# Mutating a minibinder against a Bacteroidales acyltransferase

An arginine stood out on one strand of the binding site of this Bacteroidales acyltransferase, offering a positive charge near a hydrophobic patch of helix. The binder was a 68-residue miniprotein. All structures and binding outcomes here were computed, not measured.

Target: MNVFYRSLFRDMQGVIDSPRQLRGCQYIEIGRHTNVCKGVILTAWDVYEGQKFSPYVKIGANCNIGENCHITACDRIEIGDNVLTGRYVYISDNSHGNPSNEEELKQNPIKRPLYSKGPVVIGNNVWIGERVCVLAGVKIGDGTIIAANAVVTHDIPAGVLAGGVPAKIIKRIR

Starting binder: SNLRLLIREIANGFRFRVYRDRDDDGEINYAVLISRREGDRFRPLELRVADTYAEILDLMRAALREYQ

In the starting model, the binder's fourth strand formed backbone hydrogen bonds with target Arg20, Leu22 and Gly24, while binder Glu46 made a salt bridge with that prominent arginine, Arg23. Each candidate was built from and compared with the reference, the best design up to that point. All mutations were in the binder.

## 1. Positions 19, 46 and 51

The model suggested that mutating tyrosine 19 to phenylalanine, glutamate 46 to aspartate and aspartate 51 to tyrosine hindered recognition of the target. Binder Glu46 had engaged target Gln21 and Arg23, while the other two positions made little or no contact. The shorter aspartate may have fallen short of those partners, but no reliable pose emerged to check this. The starting design remained the reference.

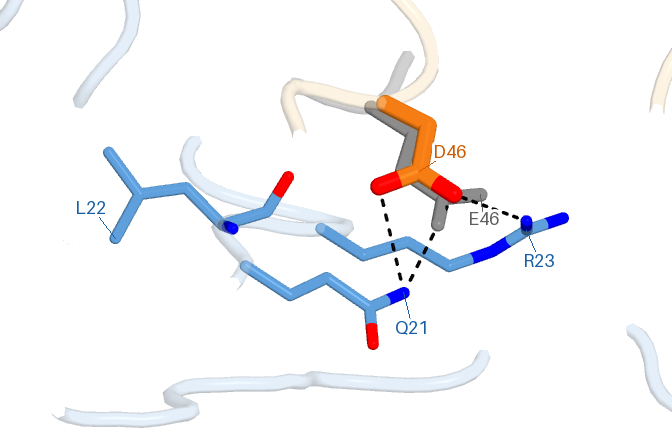
Glutamate 46 (old, gray) to aspartate (new, orange), with target Gln21, Leu22 and Arg23 in blue. The close-ups each come from a single predicted structure, whose polar contacts are dashed; the discussion ignores those that don't recur across predictions.

## 2. Positions 47, 50 and 51

With leucine 47, alanine 50 and aspartate 51 each mutated to glutamine, predicted affinity declined sharply. Binder Leu47, on the fourth strand, had nestled against target Phe4, Tyr5 and Leu22. A polar amide probably suited that hydrophobic patch poorly, though its effect was not isolated. The candidate could not be placed with confidence and was dropped.

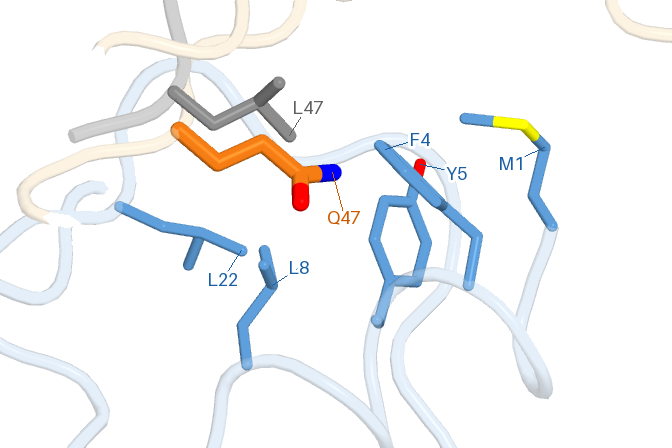
Leucine 47 to glutamine, overlaid on the earlier pose, with target Met1, Phe4, Tyr5, Leu8 and Leu22.

## 3. Position 9

The glutamate 9 to glutamine candidate was predicted to bind more strongly than the reference, and replaced it. The mutation removed a negative charge from the first strand. Neither side chain touched the target consistently, so contacts did not explain the gain.

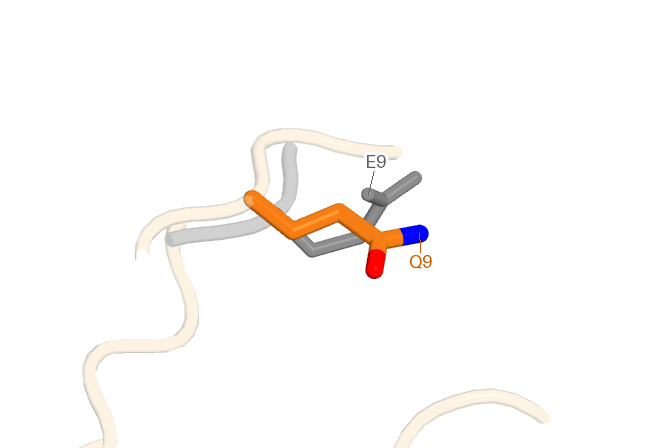
Glutamate 9 to glutamine, with no target residue near enough to draw.

## 4. Positions 21, 44 and 47

The set of aspartate 21 to serine, proline 44 to leucine and leucine 47 to threonine greatly underperformed the reference in the model and was discarded. Binder Asp21 had rested against target Met1, and binder Pro44 against target Leu8. No dependable pose was found, but smaller, more polar threonine plausibly covered the hydrophobic patch less well than leucine.

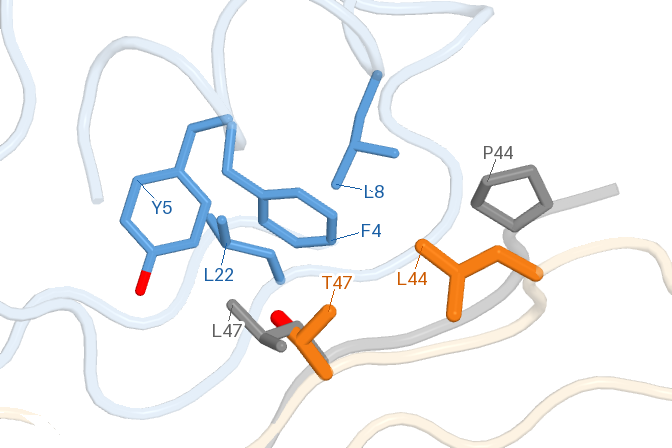
Leucine 47 to threonine and proline 44 to leucine, with target Phe4, Tyr5, Leu8 and Leu22.

## 5. Positions 21, 24 and 48

Mutating aspartate 21 to arginine, aspartate 24 to asparagine and arginine 48 to leucine sent predicted affinity up, and all three were kept. On the second strand, the longer Arg21 left target Met1, lay against Ser18 and hydrogen-bonded to Tyr5 and the Pro19 backbone. Binder Asn24, in a loop, gained a hydrogen bond to target Asp17, which an aspartate might have repelled. Binder Leu48 packed against target Gln21, whereas the arginine had only grazed Arg20.

Binder Asp25 also gained a salt bridge to target Lys38, while the fourth strand lost some packing elsewhere. No single mutation could be credited.

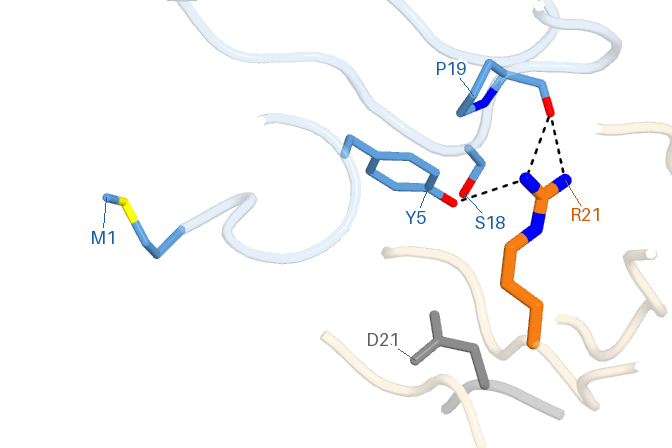
Aspartate 21 to arginine, with target Met1, Tyr5, Ser18 and Pro19.

## 6. Positions 33, 46 and 49

The model suggested that leucine 33 to alanine, glutamate 46 to tyrosine and valine 49 to tyrosine severely hindered recognition, so the reference stood. Binder Leu33, on the third strand, had covered target Phe4 and Leu8, and binder Val49 had leaned on target Arg20. Losing hydrophobic bulk at 33 and charge at 46 could both have mattered, but the new pose was uncertain.

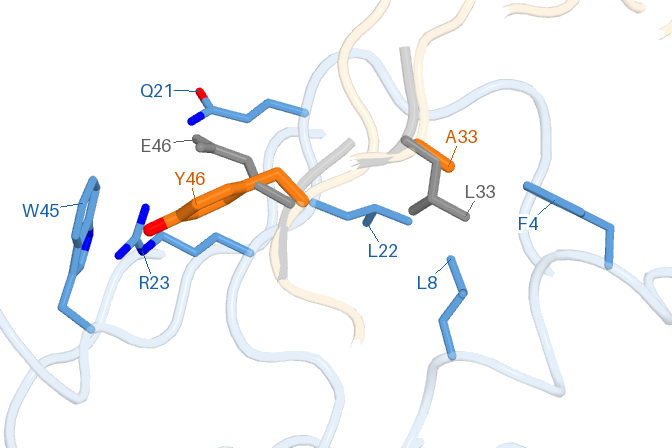
Glutamate 46 to tyrosine and leucine 33 to alanine, overlaid on the earlier pose, with target Phe4, Leu8, Gln21 and Arg23.

## 7. Position 46

For glutamate 46 to tyrosine alone, predicted affinity declined steeply, and the mutation was rejected. The tyrosine still lay against target Arg23 and hydrogen-bonded to it, but the salt bridge and the hydrogen bond to target Gln21 were gone. A neutral ring apparently could not replace the carboxylate.

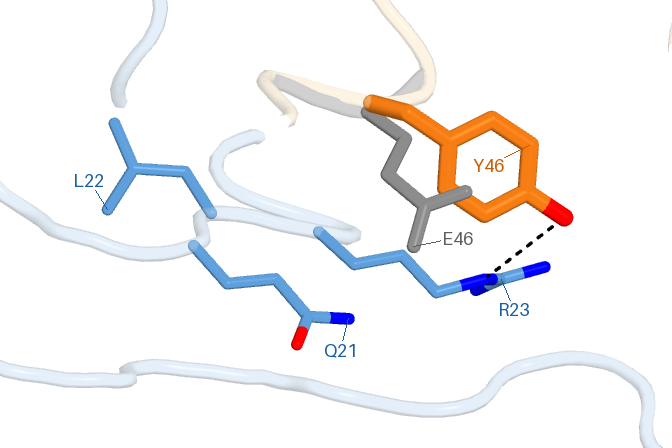
Glutamate 46 to tyrosine, with target Gln21, Leu22 and Arg23.

## 8. Positions 19, 21, 23 and 33

A candidate with tyrosine 19 to phenylalanine, arginine 21 to tyrosine, aspartate 23 to serine and leucine 33 to tyrosine was predicted to bind much less strongly than the reference. Binder Tyr21 touched target Met1 but lacked the arginine's hydrogen bonds, and binder Phe19 lost contact with target Phe4. These seemed the likeliest causes, since binder Tyr33 still met target Phe4 and Leu8, and position 23 remained peripheral. Nothing was kept.

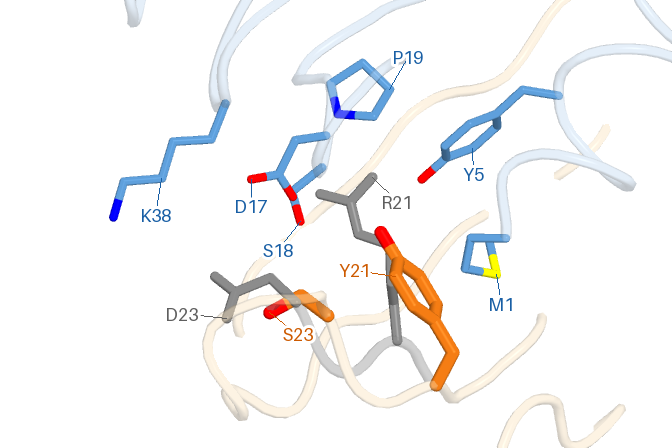
Arginine 21 to tyrosine and aspartate 23 to serine, with target Met1, Tyr5, Asp17, Ser18, Pro19 and Lys38.

## 9. Position 3

Leucine 3 to methionine roughly matched the reference in predicted binding and was not adopted here. Both hydrophobic side chains reached target Phe4 from the first strand, apparently doing the same job.

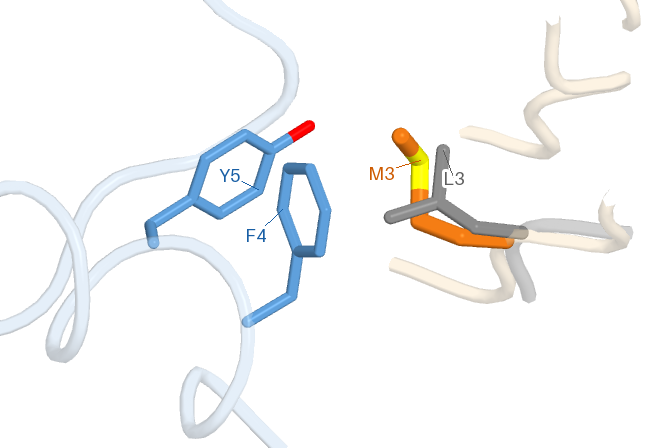
Leucine 3 to methionine, with target Phe4 and Tyr5.

## 10. Positions 11, 48 and 65

With alanine 11 to arginine, leucine 48 to lysine and arginine 65 to alanine, predicted affinity stayed about flat, leaving the reference unchanged. Binder Lys48 only brushed target Arg20 and Gln21, and positions 11 and 65 had no lasting contact before or after. The leucine's packing against Gln21 therefore looked dispensable.

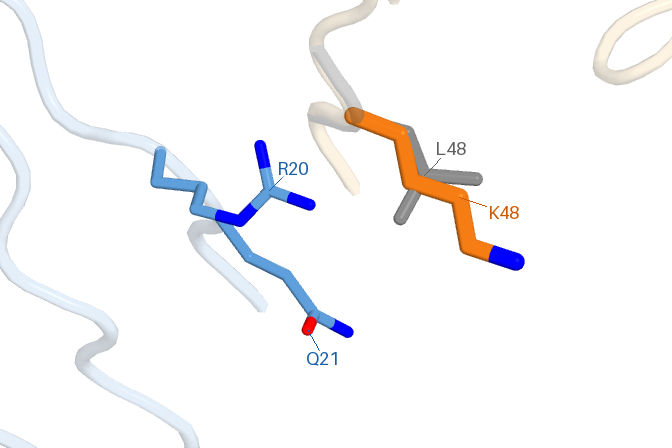
Leucine 48 to lysine, with target Arg20 and Gln21.

## 11. Positions 23, 43 and 48

The model suggested that aspartate 23 to threonine, arginine 43 to histidine and leucine 48 to histidine greatly hindered recognition. Binder Asp23 had skimmed target Asp17, Ser18 and Lys38, binder Arg43 had grazed target Gln26, and binder Leu48 had rested on target Gln21. These modest contacts did not readily explain so large a loss. The candidate gave no trustworthy pose and was dropped.

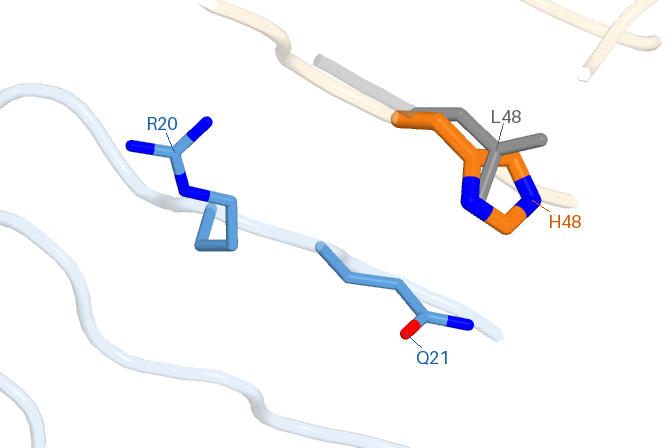
Leucine 48 to histidine, with target Arg20 and Gln21.

## 12. Positions 1, 3 and 14

For serine 1 to glutamate, leucine 3 to methionine and phenylalanine 14 to leucine, predicted affinity improved, giving a new reference. Where serine had made no stable contact, binder Glu1 lay against target Met1, Tyr5 and Ser18, hydrogen-bonding to the latter two despite the nearby negative charge of Asp17.

Binder Met3 touched target Met1 as well as Phe4, position 14 stayed off the interface, and binder Asn24 lost its packing against target Asp17. Because Met3 alone had been neutral, Glu1 was a plausible but unproven contributor.

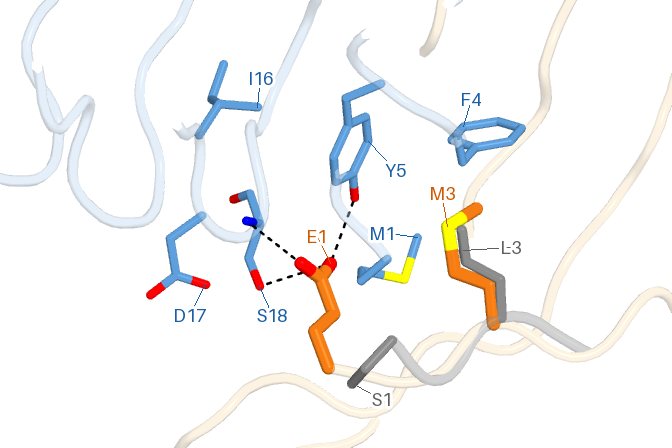
Serine 1 to glutamate and leucine 3 to methionine, with the old binder overlaid on the new pose beside target Met1, Phe4, Tyr5, Asp17 and Ser18.

## 13. Positions 1, 2, 46 and 51

With glutamate 1 to tryptophan, asparagine 2 to valine, glutamate 46 to tryptophan and aspartate 51 to glutamate, the candidate was expected to bind far less strongly and was discarded. Its pose was unresolved. Positions 2 and 51 had been marginal, so the likelier cause was replacing two hydrogen-bonding glutamates with bulky rings, which also ruled out position 46's salt bridge to target Arg23.

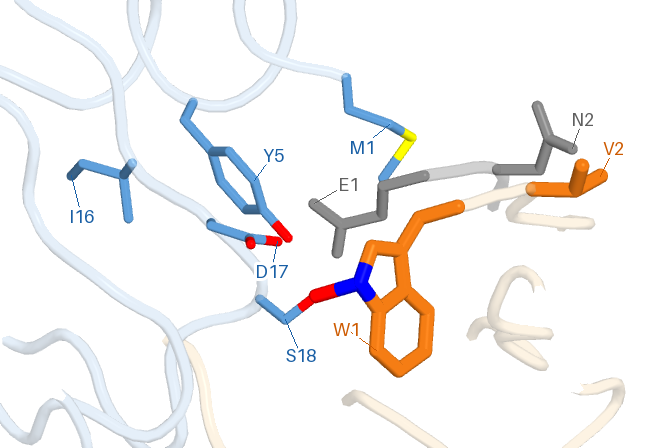
Glutamate 1 to tryptophan and asparagine 2 to valine, with target Met1, Tyr5, Ile16, Asp17 and Ser18.

## 14. Positions 8, 11, 31 and 68

The set of arginine 8 to glutamate, alanine 11 to arginine, alanine 31 to valine and glutamine 68 to asparagine outperformed the reference in the model and was carried forward. None of these positions steadily contacted the target before or after. Binder Leu47 regained its packing against target Tyr5, suggesting an indirect effect.

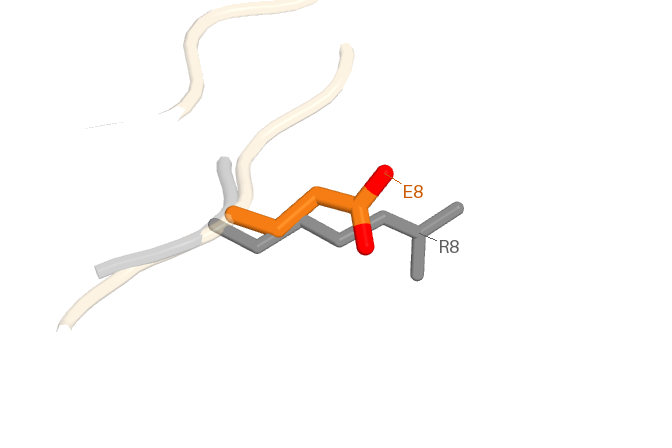
Arginine 8 to glutamate, with no target residue near enough to draw.

## 15. Positions 21, 45, 46 and 48

Arginine 21 to asparagine, leucine 45 to glutamine, glutamate 46 to tyrosine and leucine 48 to serine sent predicted affinity far down, and the reference stood. Binder Asn21 lost the hydrogen bonds to target Tyr5 and Pro19, binder Gln45 lost the backbone pairing with target Gly24, and binder Ser48 scarcely reached target Gln21. This time binder Tyr46 hydrogen-bonded to Gln21, but it again lacked the salt bridge to target Arg23. Any of these losses could have contributed.

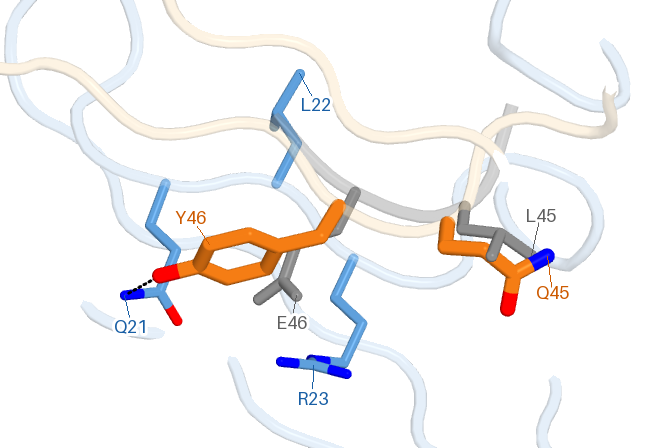
Glutamate 46 to tyrosine and leucine 45 to glutamine, with target Gln21, Leu22 and Arg23.

## 16. Positions 2, 3 and 23

The model suggested that asparagine 2 to phenylalanine, methionine 3 to phenylalanine and aspartate 23 to asparagine strongly hindered recognition, and none was kept. In the reference, binder Asp23 now formed a salt bridge with target Lys38, which neutral asparagine could not preserve. The rings may also have crowded target Met1 and Phe4, although no convincing pose was available to show this.

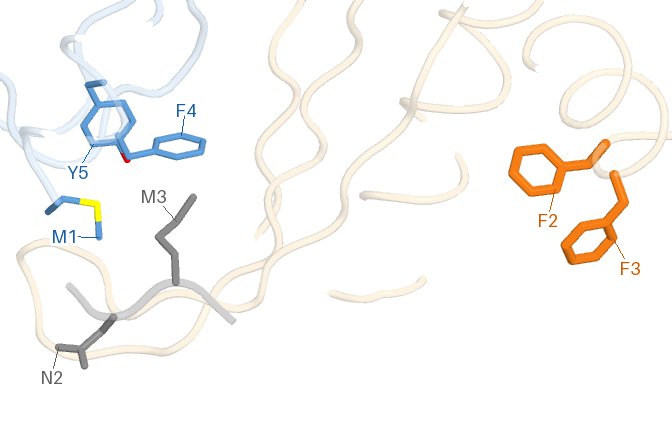
Methionine 3 and asparagine 2 to phenylalanine, overlaid on the earlier pose, with target Met1, Phe4 and Tyr5.

## The resulting design

Candidate 14 was the best overall, accumulating the mutations of candidates 3, 5, 12 and 14. Its interface was modelled with confidence, and it was predicted to bind far better than the start.

Final binder: ENMRLLIEQIRNGLRFRVYRRRDNDGEINYVVLISRREGDRFRPLELLVADTYAEILDLMRAALREYN

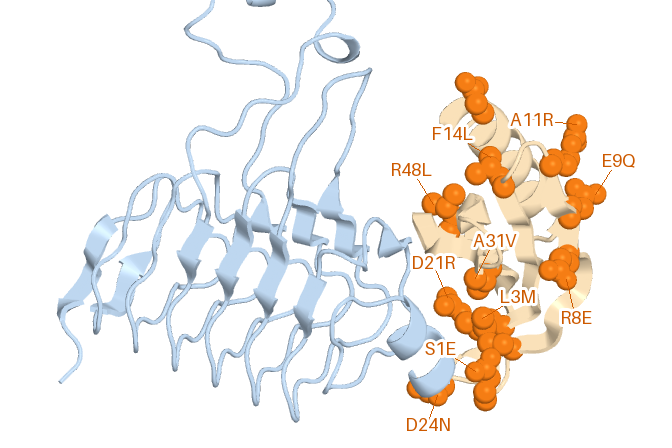
The final complex, with the target pale blue, the binder pale orange and side chains that differ from the start as orange spheres.

## What the predictions favored

The predictions favored a binder strand paired with the target's backbone through positions 45 and 47, with glutamate at 46 reaching target Gln21 and Arg23. That glutamate had the clearest support, since most other evidence came from combined mutations. The target's hydrophobic patch of Phe4, Tyr5, Leu8 and Leu22 was covered by binder Leu47, Leu33, Pro44, Tyr19 and either leucine or methionine at 3.

Around this core, the favored binder had a long hydrogen-bond donor, arginine, at 21, a neutral amide at 24 facing target Asp17, and aspartates at 23 and 25 facing target Lys38. Binder Glu1 was less certain, retaining only its contact with target Met1 in the final model.

The predictions disfavored candidates with a shorter or aromatic side chain at 46, a polar one at 47, no arginine at 21 once it had been introduced, or bulky rings at the binder's N-terminus.